Questions and answers on a nanobody surface facing a SpoVG family protein

What does this site ask of a binder? The target is a bacterial SpoVG family protein, and the surface in question mixes two kinds of chemistry. Greasy side chains (Val37, Phe45, Phe64, Phe80, Met84) lie close to charged ones (Lys40, Lys41, Asp66, Arg76). A binder has to cover the first without leaving the second unpaired. The structures and the changes in binding described here all come from computation; none was measured.

The target sequence: MKVSVKANKLEASSNNVQGLCTVTFGDAFAVKNISIVESKKGGNFVSMPSFKTKTVDEEGNPIFKDIAFPITKEFREKLFAKIMESYESGEAVEFEWE

The binder is a nanobody, a single antibody domain that makes contact mainly through three loops, CDR1, CDR2 and CDR3. Residues are numbered sequentially along each chain.

The starting binder, and first incumbent: QVQLVEYGGGSVQAGGYLRLSCVASGSLENFFVTGWYRQAPGKERELVASISNLGMTYYADSVKGRFTISRDNAKNTVYLQMNSLKPEDTAVYYCAAEGYPPTNTDYWGQGTQVTVSS

A model of the two together, with the target as the first chain:
Amino acid sequence: MKVSVKANKLEASSNNVQGLCTVTFGDAFAVKNISIVESKKGGNFVSMPSFKTKTVDEEGNPIFKDIAFPITKEFREKLFAKIMESYESGEAVEFEWE
Amino acid sequence: QVQLVEYGGGSVQAGGYLRLSCVASGSLENFFVTGWYRQAPGKERELVASISNLGMTYYADSVKGRFTISRDNAKNTVYLQMNSLKPEDTAVYYCAAEGYPPTNTDYWGQGTQVTVSS
């Protein structure tokens, strides 16, 4: 199955989001709003699209859950590497996955 | 109240190894990034390694190839495996976490001492 990845850098951000990515599966299904985020703990990380639940943690902060995410470790590692590759180059990246 | 507690500090000779554990009182899934900082006497606190809720990792150049960060969500624990330890790795090591989604909310452990003798 063909997986296409395109990440775009954000020019002016008032938050930690450095880029946005779309992943397309088989030219037939897309996941949008995948973000590349600069952590206060150092480094850039992939964050999947999420929704705010109605619950809070012990500090009273909202709890969020991912809407879409890679299930297997092998696919996650491949996908996230390709997301970062596209983010760094500014070019679309494709790969095949079984 | 979220608590982070570090375990596994101690004294070891150069070339040795230690494994640090950071146990969270809440679910580890509620953090975007969890990581390890260290502070040697008279120096600023510096990032050592971090890991995201989806398993992406980051390492400071000074520890690449020697330290490995990992997480076990079932145990609400983040590990730092420290191999090939050097005297310059001597510091207090702090576990720290950033809330999910990334916000200004930071959590810090109390620290554990690591001492590496020549």

In this design, binder Met56 and Leu54 in CDR2 lie against target Phe80, while binder Glu98 and Asp106 in CDR3 engage the target's lysines.

Q: In CDR2, binder Leu54 packs on target Phe80, and neighbouring Gly55 has no steady contact. What happens with Leu54 to Trp and Gly55 to Val together?

A: Predicted binding is improved, and both mutations enter the incumbent. Trp54 now packs on target Met48, Asp66, Phe69, Arg76 and Phe80, and its backbone hydrogen-bonds to Arg76. Val55 packs on Arg76 too. A likely reason is the larger contact area of the two bigger side chains, though this variant cannot divide the credit between them.

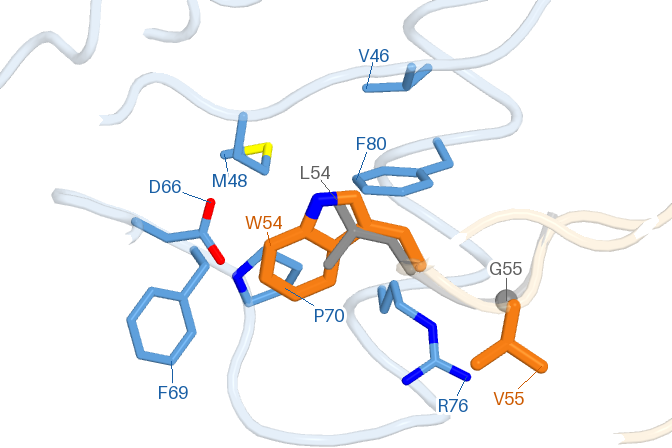
Binder mutations Leu54 to Trp and Gly55 to Val in orange, the old side chains in gray, and target residues including Met48, Asp66, Arg76 and Phe80 in blue. The close-ups each come from a single predicted structure, whose polar contacts are dashed; the text counts only contacts that most of the models share.

Q: CDR3 carries Pro101, which packs on target Phe64, and Thr103, which only grazes target Lys40. How does the incumbent respond to Pro101 to Ile with Thr103 to Asp?

A: This variant comes out behind in the prediction, so the incumbent keeps Pro101 and Thr103. Ile101 has only marginal contact with Phe64, and Asp103 finds no steady partner. Binder Pro102 also loses its packing on target Val37. Perhaps the loop no longer rests as well on the greasy surface, but the two mutations are not separated.

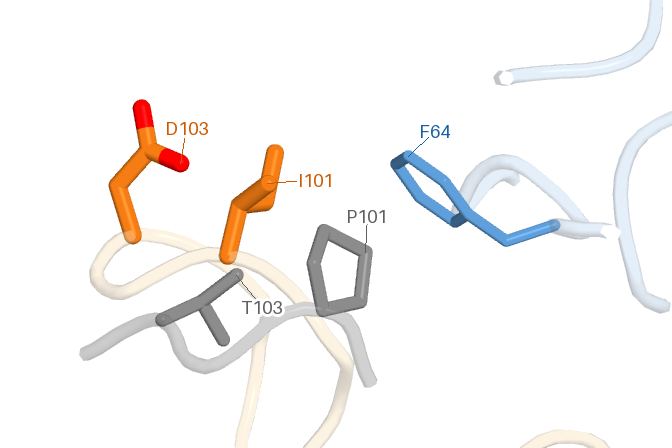
Binder mutations Pro101 to Ile and Thr103 to Asp, shown with target Phe64.

Q: Binder Tyr100, also in CDR3, packs on target Phe64 and hydrogen-bonds to target Asp66. What does Tyr100 to Arg do?

A: The model rates it more likely to bind, and Arg100 joins the incumbent. The packing on Phe64 survives, while the hydrogen bond to Asp66 gives way to a salt bridge. Pairing a positive side chain with a negative one plausibly accounts for the gain, even though a few contacts elsewhere are lost.

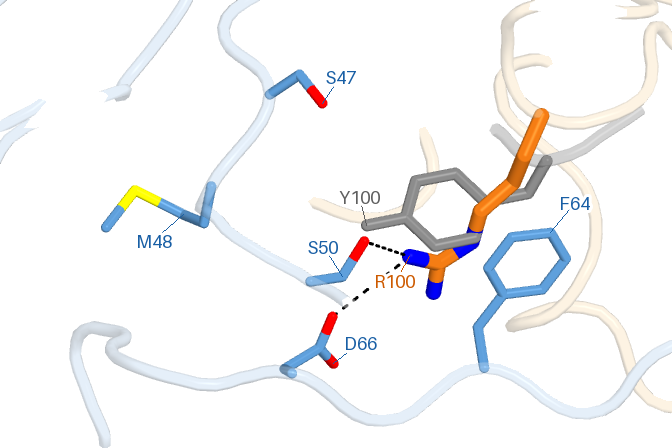
Binder mutation Tyr100 to Arg, with target Ser47, Met48, Ser50, Phe64 and Asp66.

Q: Binder Met56 in CDR2 packs on target Phe45, Val46, Phe80 and Met84, an entirely greasy set of neighbours. What follows from Met56 to Gln?

A: The mutation is predicted to be advantageous and is carried forward. Gln56 still packs on Phe45, Val46 and Phe80, gives up Met84, and adds a side-chain hydrogen bond to the backbone of Val46. That polar link may be worth more than the lost packing. Binder Asn30 also gains contact with target Phe64, so the benefit may not be purely local.

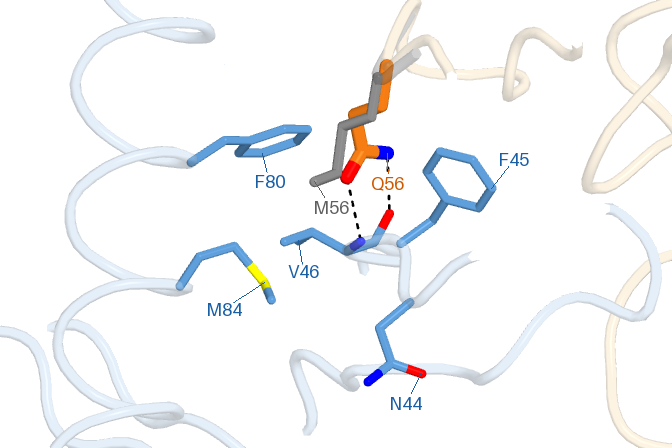
Binder mutation Met56 to Gln, with target Asn44, Phe45, Val46, Phe80 and Met84.

Q: Binder Trp54 now packs on target Met48, Asp66, Phe69, Arg76 and Phe80, with a backbone hydrogen bond to Arg76. What if Trp54 goes to Leu while Val55 stays?

A: Affinity is expected to fall sharply, and the incumbent retains Trp54. Leu54 keeps Met48, Phe80 and the backbone hydrogen bond, but no longer packs on Asp66, Phe69 or Arg76. The smaller side chain probably covers too little of this surface. Since only position 54 changes, the loss belongs to that mutation.

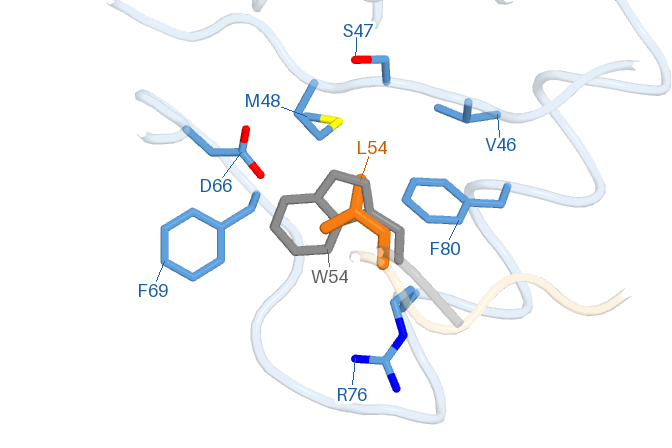
Binder mutation Trp54 to Leu, with target residues including Met48, Asp66, Phe69, Arg76 and Phe80.

Q: Two binder residues have only faint contacts: Gly26 in CDR1, near target Asp57, and Asn104 in CDR3, near target Asn15, Asn16, Val37 and Lys40. What do Gly26 to Tyr and Asn104 to Leu bring as a pair?

A: The pair comes out ahead in the prediction, and both become part of the incumbent. Tyr26 packs on target Asn61 and Pro62 and its side chain hydrogen-bonds to the backbone of Pro62; Leu104 packs on Asn16 and Val37. Larger side chains seem to turn two weak spots into real contacts, though how much each contributes is unresolved.

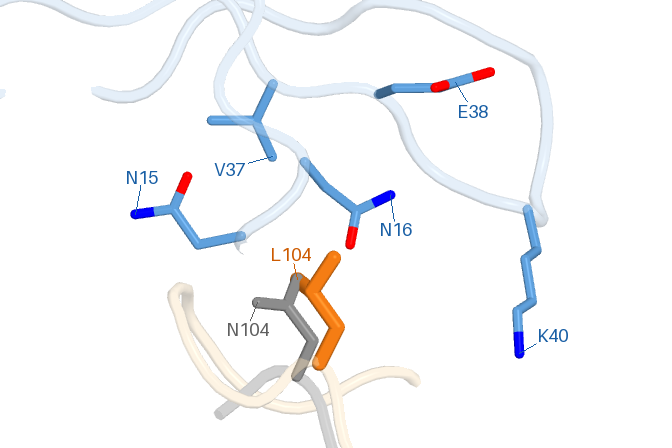
Binder mutation Asn104 to Leu, with target Asn15, Asn16, Val37, Glu38 and Lys40.

Q: Binder Glu98 in CDR3 hydrogen-bonds to target Ser39 and to the backbone of Lys40, and packs on Ser39 and Lys41. Its neighbour Ala97 barely meets Lys41. What is the effect of Ala97 to Glu plus Glu98 to Gly?

A: Predicted binding is greatly reduced, and neither mutation is kept. Glu97 and Gly98 both lack steady target contacts, and the whole binding pose shifts. Glycine has no side chain with which to replace Glu98's hydrogen bonds, and a negative charge one position earlier does not make up for them. That is a reasonable inference, not an isolated effect.

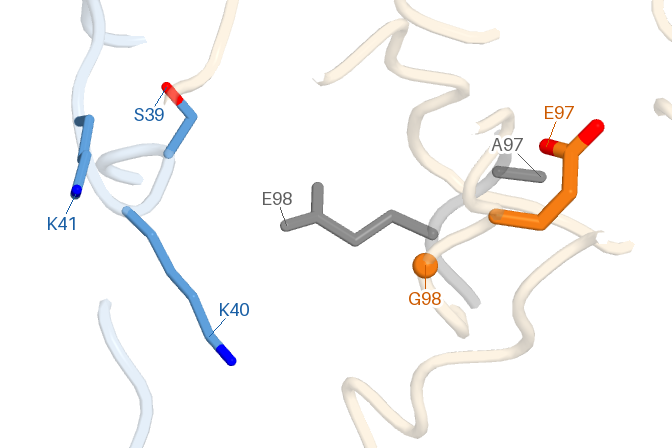
Binder mutations Ala97 to Glu and Glu98 to Gly, with target Ser39, Lys40 and Lys41.

Q: Suppose Glu98 becomes Asp, one carbon shorter but equally negative, while Arg100 becomes Tyr. In the incumbent, Arg100 hydrogen-bonds to target Ser50, packs on Phe64 and forms a salt bridge with Asp66. Does the pair hold up?

A: It is predicted to be severely damaging, and the incumbent stands. Asp98 keeps the hydrogen bonds to Ser39 and the Lys40 backbone and even gains a salt bridge with Lys41. Tyr100, however, retains only the packing on Phe64, and binder Tyr26 loses its listed contacts. The missing charge pair with Asp66 is a likely contributor, but the mutations were made together.

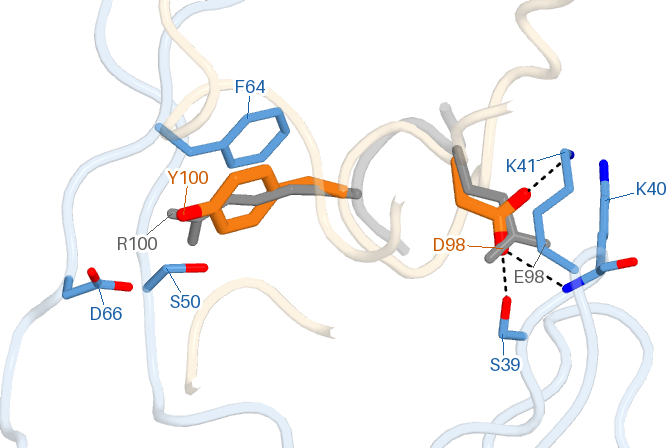
Binder mutations Glu98 to Asp and Arg100 to Tyr, with target Ser39, Lys40, Lys41, Ser50, Phe64 and Asp66.

Q: Binder Tyr26 packs on target Asn61 and Pro62 and hydrogen-bonds to the Pro62 backbone, while binder Ala96 in CDR3 has slight contact with target Lys41. What comes of Tyr26 to Thr with Ala96 to Trp?

A: By the model, this variant is far less likely to bind, so Tyr26 and Ala96 remain. Thr26 hydrogen-bonds to target Asp57 and packs on Asn61, but its contact with Pro62 is gone. Trp96, despite its size, only brushes Ser39 and Lys40. The smaller residue at 26 and a bulky one with little to cover at 96 may both hurt; their shares are unknown.

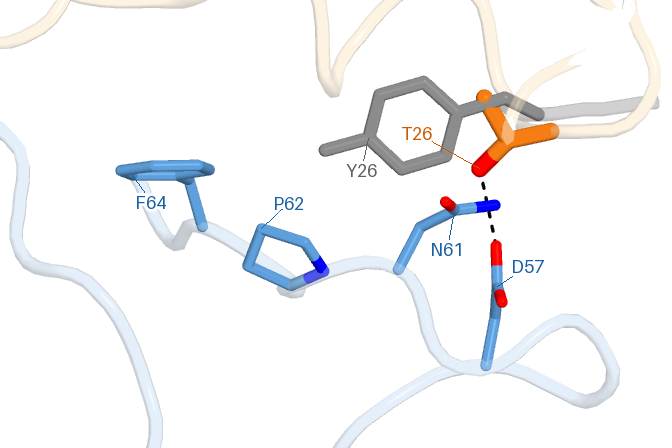
Binder mutation Tyr26 to Thr, with target Asp57, Asn61, Pro62 and Phe64.

Q: Binder Gln56 packs on target Phe45, Val46 and Phe80 and hydrogen-bonds to the Val46 backbone. What happens when it is shortened to Asn while Ala96, still only grazing target Lys41, becomes Asp?

A: The combination is expected to reduce affinity, and it is set aside. Asn56 packs on Phe45 and Phe80 but loses Val46 altogether, including the hydrogen bond. Asp96 does gain a salt bridge with Lys41, yet binder Glu98 loses its hydrogen bond to the Lys40 backbone. Asn's shorter reach is one plausible cause; a second acid near Glu98 may be another.

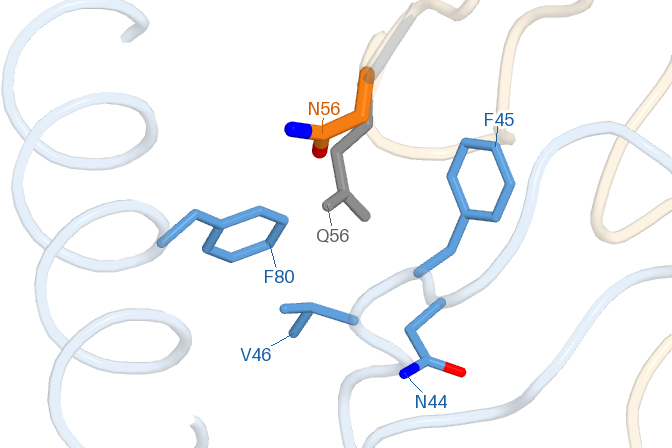
Binder mutation Gln56 to Asn, with target Asn44, Phe45, Val46 and Phe80.

Q: With Gln56 left alone, what does Ala96 to Thr do beside target Lys41?

A: Predicted binding is improved, and Thr96 is added to the incumbent. It packs on Lys41 and hydrogen-bonds to it, whereas Ala96 had scarcely any contact. A small polar side chain appears to suit this spot, supplying a hydrogen bond without extra charge or much bulk. Binder Val33 and Tyr37 give up their packing on Lys41, a cost that seems to be outweighed.

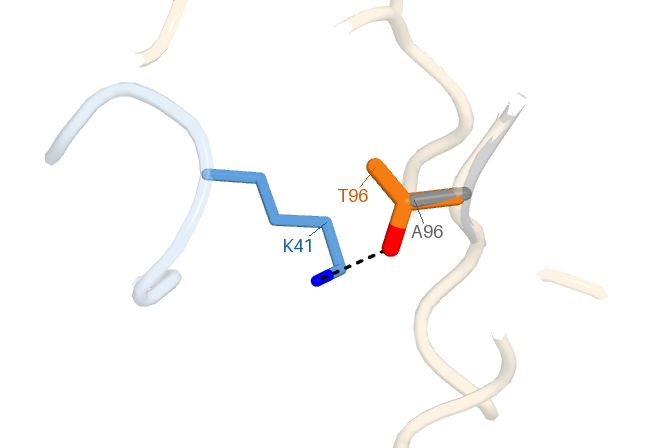
Binder mutation Ala96 to Thr, with target Lys41.

Q: Binder Gln56 sits among target Phe45, Val46 and Phe80, where an aromatic ring might seem at home. How does Gln56 to Tyr fare?

A: It comes out behind in the prediction, and Gln56 stays. Tyr56 packs only on Phe45; the contacts with Val46 and Phe80 disappear, as does the hydrogen bond to the Val46 backbone. The bulkier ring probably fits this position less well than the slimmer Gln.

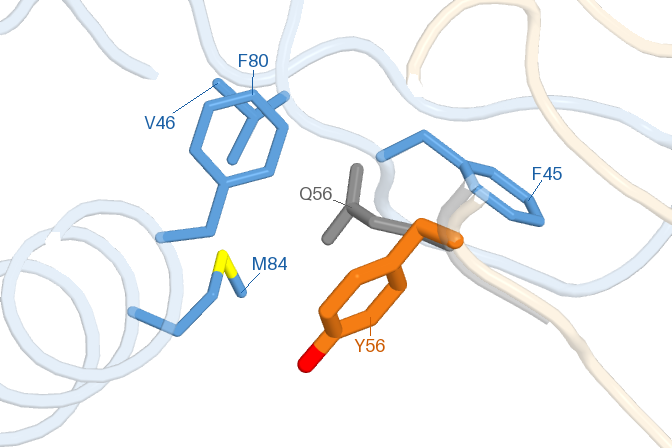
Binder mutation Gln56 to Tyr, with target Phe45, Val46, Phe80 and Met84.

Q: Near the end of CDR3, binder Asp106 forms a salt bridge with target Lys41. Can Phe replace it?

A: Asp106 to Phe is predicted to be strongly damaging, so the acid is retained. Phe106 packs on Lys40 and Lys41, but it carries no charge to pair with either. Losing the salt bridge is the simplest explanation. Binder Ser50, Thr96 and Glu98 also lose some of their contacts with Lys41.

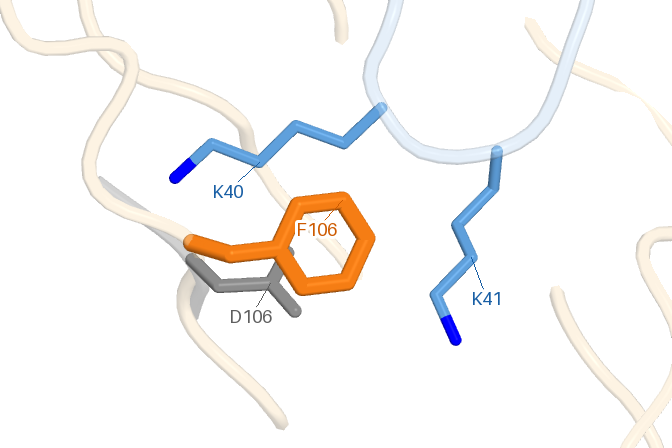
Binder mutation Asp106 to Phe, with target Lys40 and Lys41.

Q: What if binder Glu98, with its hydrogen bonds to target Ser39 and the Lys40 backbone, becomes Trp, while Arg100, paired with target Asp66 and hydrogen-bonded to Ser50, becomes Lys?

A: Predicted binding drops steeply, and the incumbent is unchanged. Trp98 packs on Val37, Glu38 and Ser39 but makes neither of Glu98's hydrogen bonds. Lys100 preserves the salt bridge with Asp66 and the packing on Phe64, losing only the hydrogen bond to Ser50. The swap of a polar acid for a greasy ring at 98 looks the likelier culprit, though the pair does not prove it.

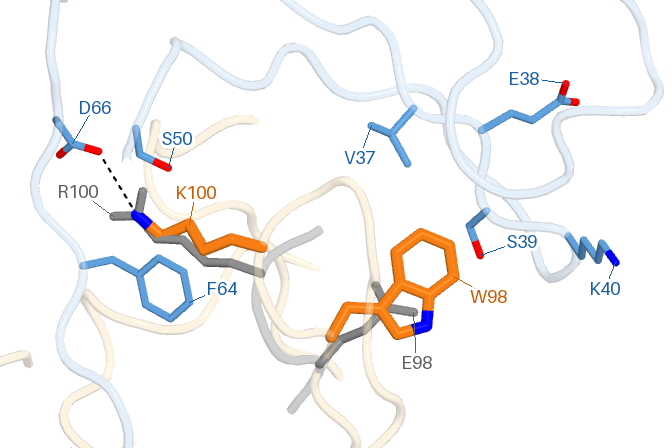
Binder mutations Glu98 to Trp and Arg100 to Lys, with target residues including Val37, Ser39, Lys40, Ser50 and Asp66.

Q: In CDR1, binder Asn30 packs on target Phe64 and hydrogen-bonds to its backbone, and binder Val33 packs on target Phe45. What do Asn30 to Tyr and Val33 to Pro do together?

A: The variant is far less likely to bind, by the model, and both original residues stay. Tyr30 hydrogen-bonds to Asn61 but leaves Phe64, and Pro33 packs on Lys41 in place of Phe45. Binder Tyr26 loses its contacts with Asn61 and Pro62. Proline's rigidity may disturb the loop, but the contacts alone cannot say which mutation does the harm.

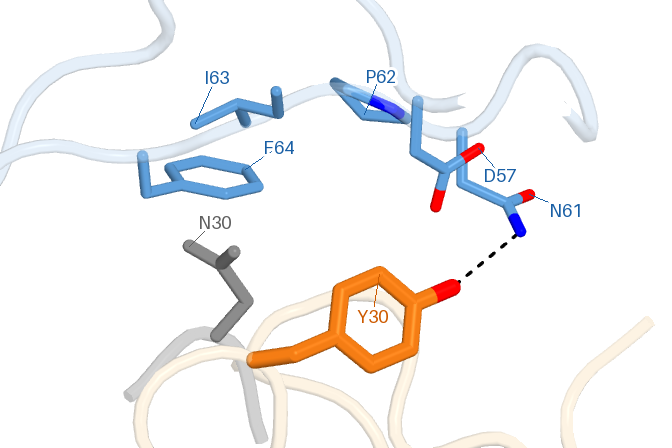
Binder mutation Asn30 to Tyr, with target Asp57, Asn61, Pro62, Ile63 and Phe64.

Q: Does the incumbent, now with Tyr26, Thr96 and Leu104 in place, still depend on Trp54, which packs on target Met48, Asp66, Phe69, Arg76 and Phe80? Consider Trp54 to Leu in this setting.

A: Affinity is again expected to fall heavily, and Trp54 is kept. As before, Leu54 holds Met48, Phe80 and the backbone hydrogen bond to Arg76 but gives up packing on Asp66, Phe69 and Arg76. Binder Tyr26 also loses Asn61 and Pro62 here. The smaller side chain again offers the natural explanation.

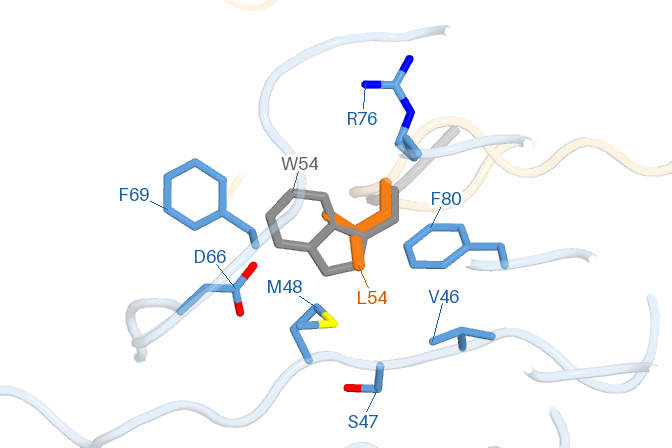
Binder mutation Trp54 to Leu in the design carrying Tyr26, Thr96 and Leu104, with target residues including Met48, Asp66, Phe69, Arg76 and Phe80.

The best design overall is therefore the incumbent with Thr96. It differs from the start by Gly26 to Tyr, Leu54 to Trp, Gly55 to Val, Met56 to Gln, Ala96 to Thr, Tyr100 to Arg and Asn104 to Leu, and its predicted binding is far better than the start's.

The final sequence: QVQLVEYGGGSVQAGGYLRLSCVASYSLENFFVTGWYRQAPGKERELVASISNWVQTYYADSVKGRFTISRDNAKNTVYLQMNSLKPEDTAVYYCTAEGRPPTLTDYWGQGTQVTVSS

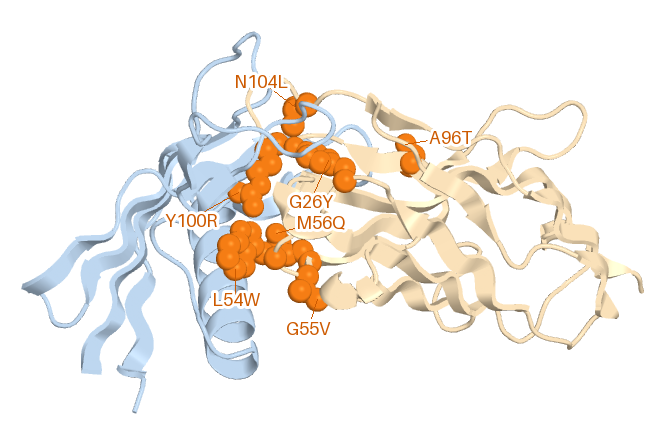
The whole final complex, with the target in pale blue, the binder in pale orange, and the side chains that differ from the start as orange spheres.

What, then, does this target want from a binder? The predictions favor a large aromatic residue at binder position 54, spread over target Met48, Phe69, Arg76 and Phe80; this is the firmest lesson, since Leu alone there is heavily penalized in two backgrounds. At 56 they favor Gln, which combines packing with a hydrogen bond to the Val46 backbone. Met and Tyr each do worse there on their own, and Asn does worse alongside another mutation.

Charge matters at the edges. Position 100 favors a positive side chain facing target Asp66, with Arg better than Tyr when tested alone. Position 106 favors an acid facing Lys41, and a greasy replacement is best avoided. Glu is the safest choice at 98, because every variant that changes it falls far behind, although each also changes a neighbour. At 96, small and polar Thr is favored over Ala, while Trp and Asp appear only in losing pairs.

Tyr26, Val55 and Leu104 arrive in winning pairs, so their separate worth is less certain. Asn30, Val33, Pro101 and Thr103 are best left alone until each is tested singly. The broad advice is to cover the greasy patch with side chains that fit, and to give the target's charged and polar groups suitable partners.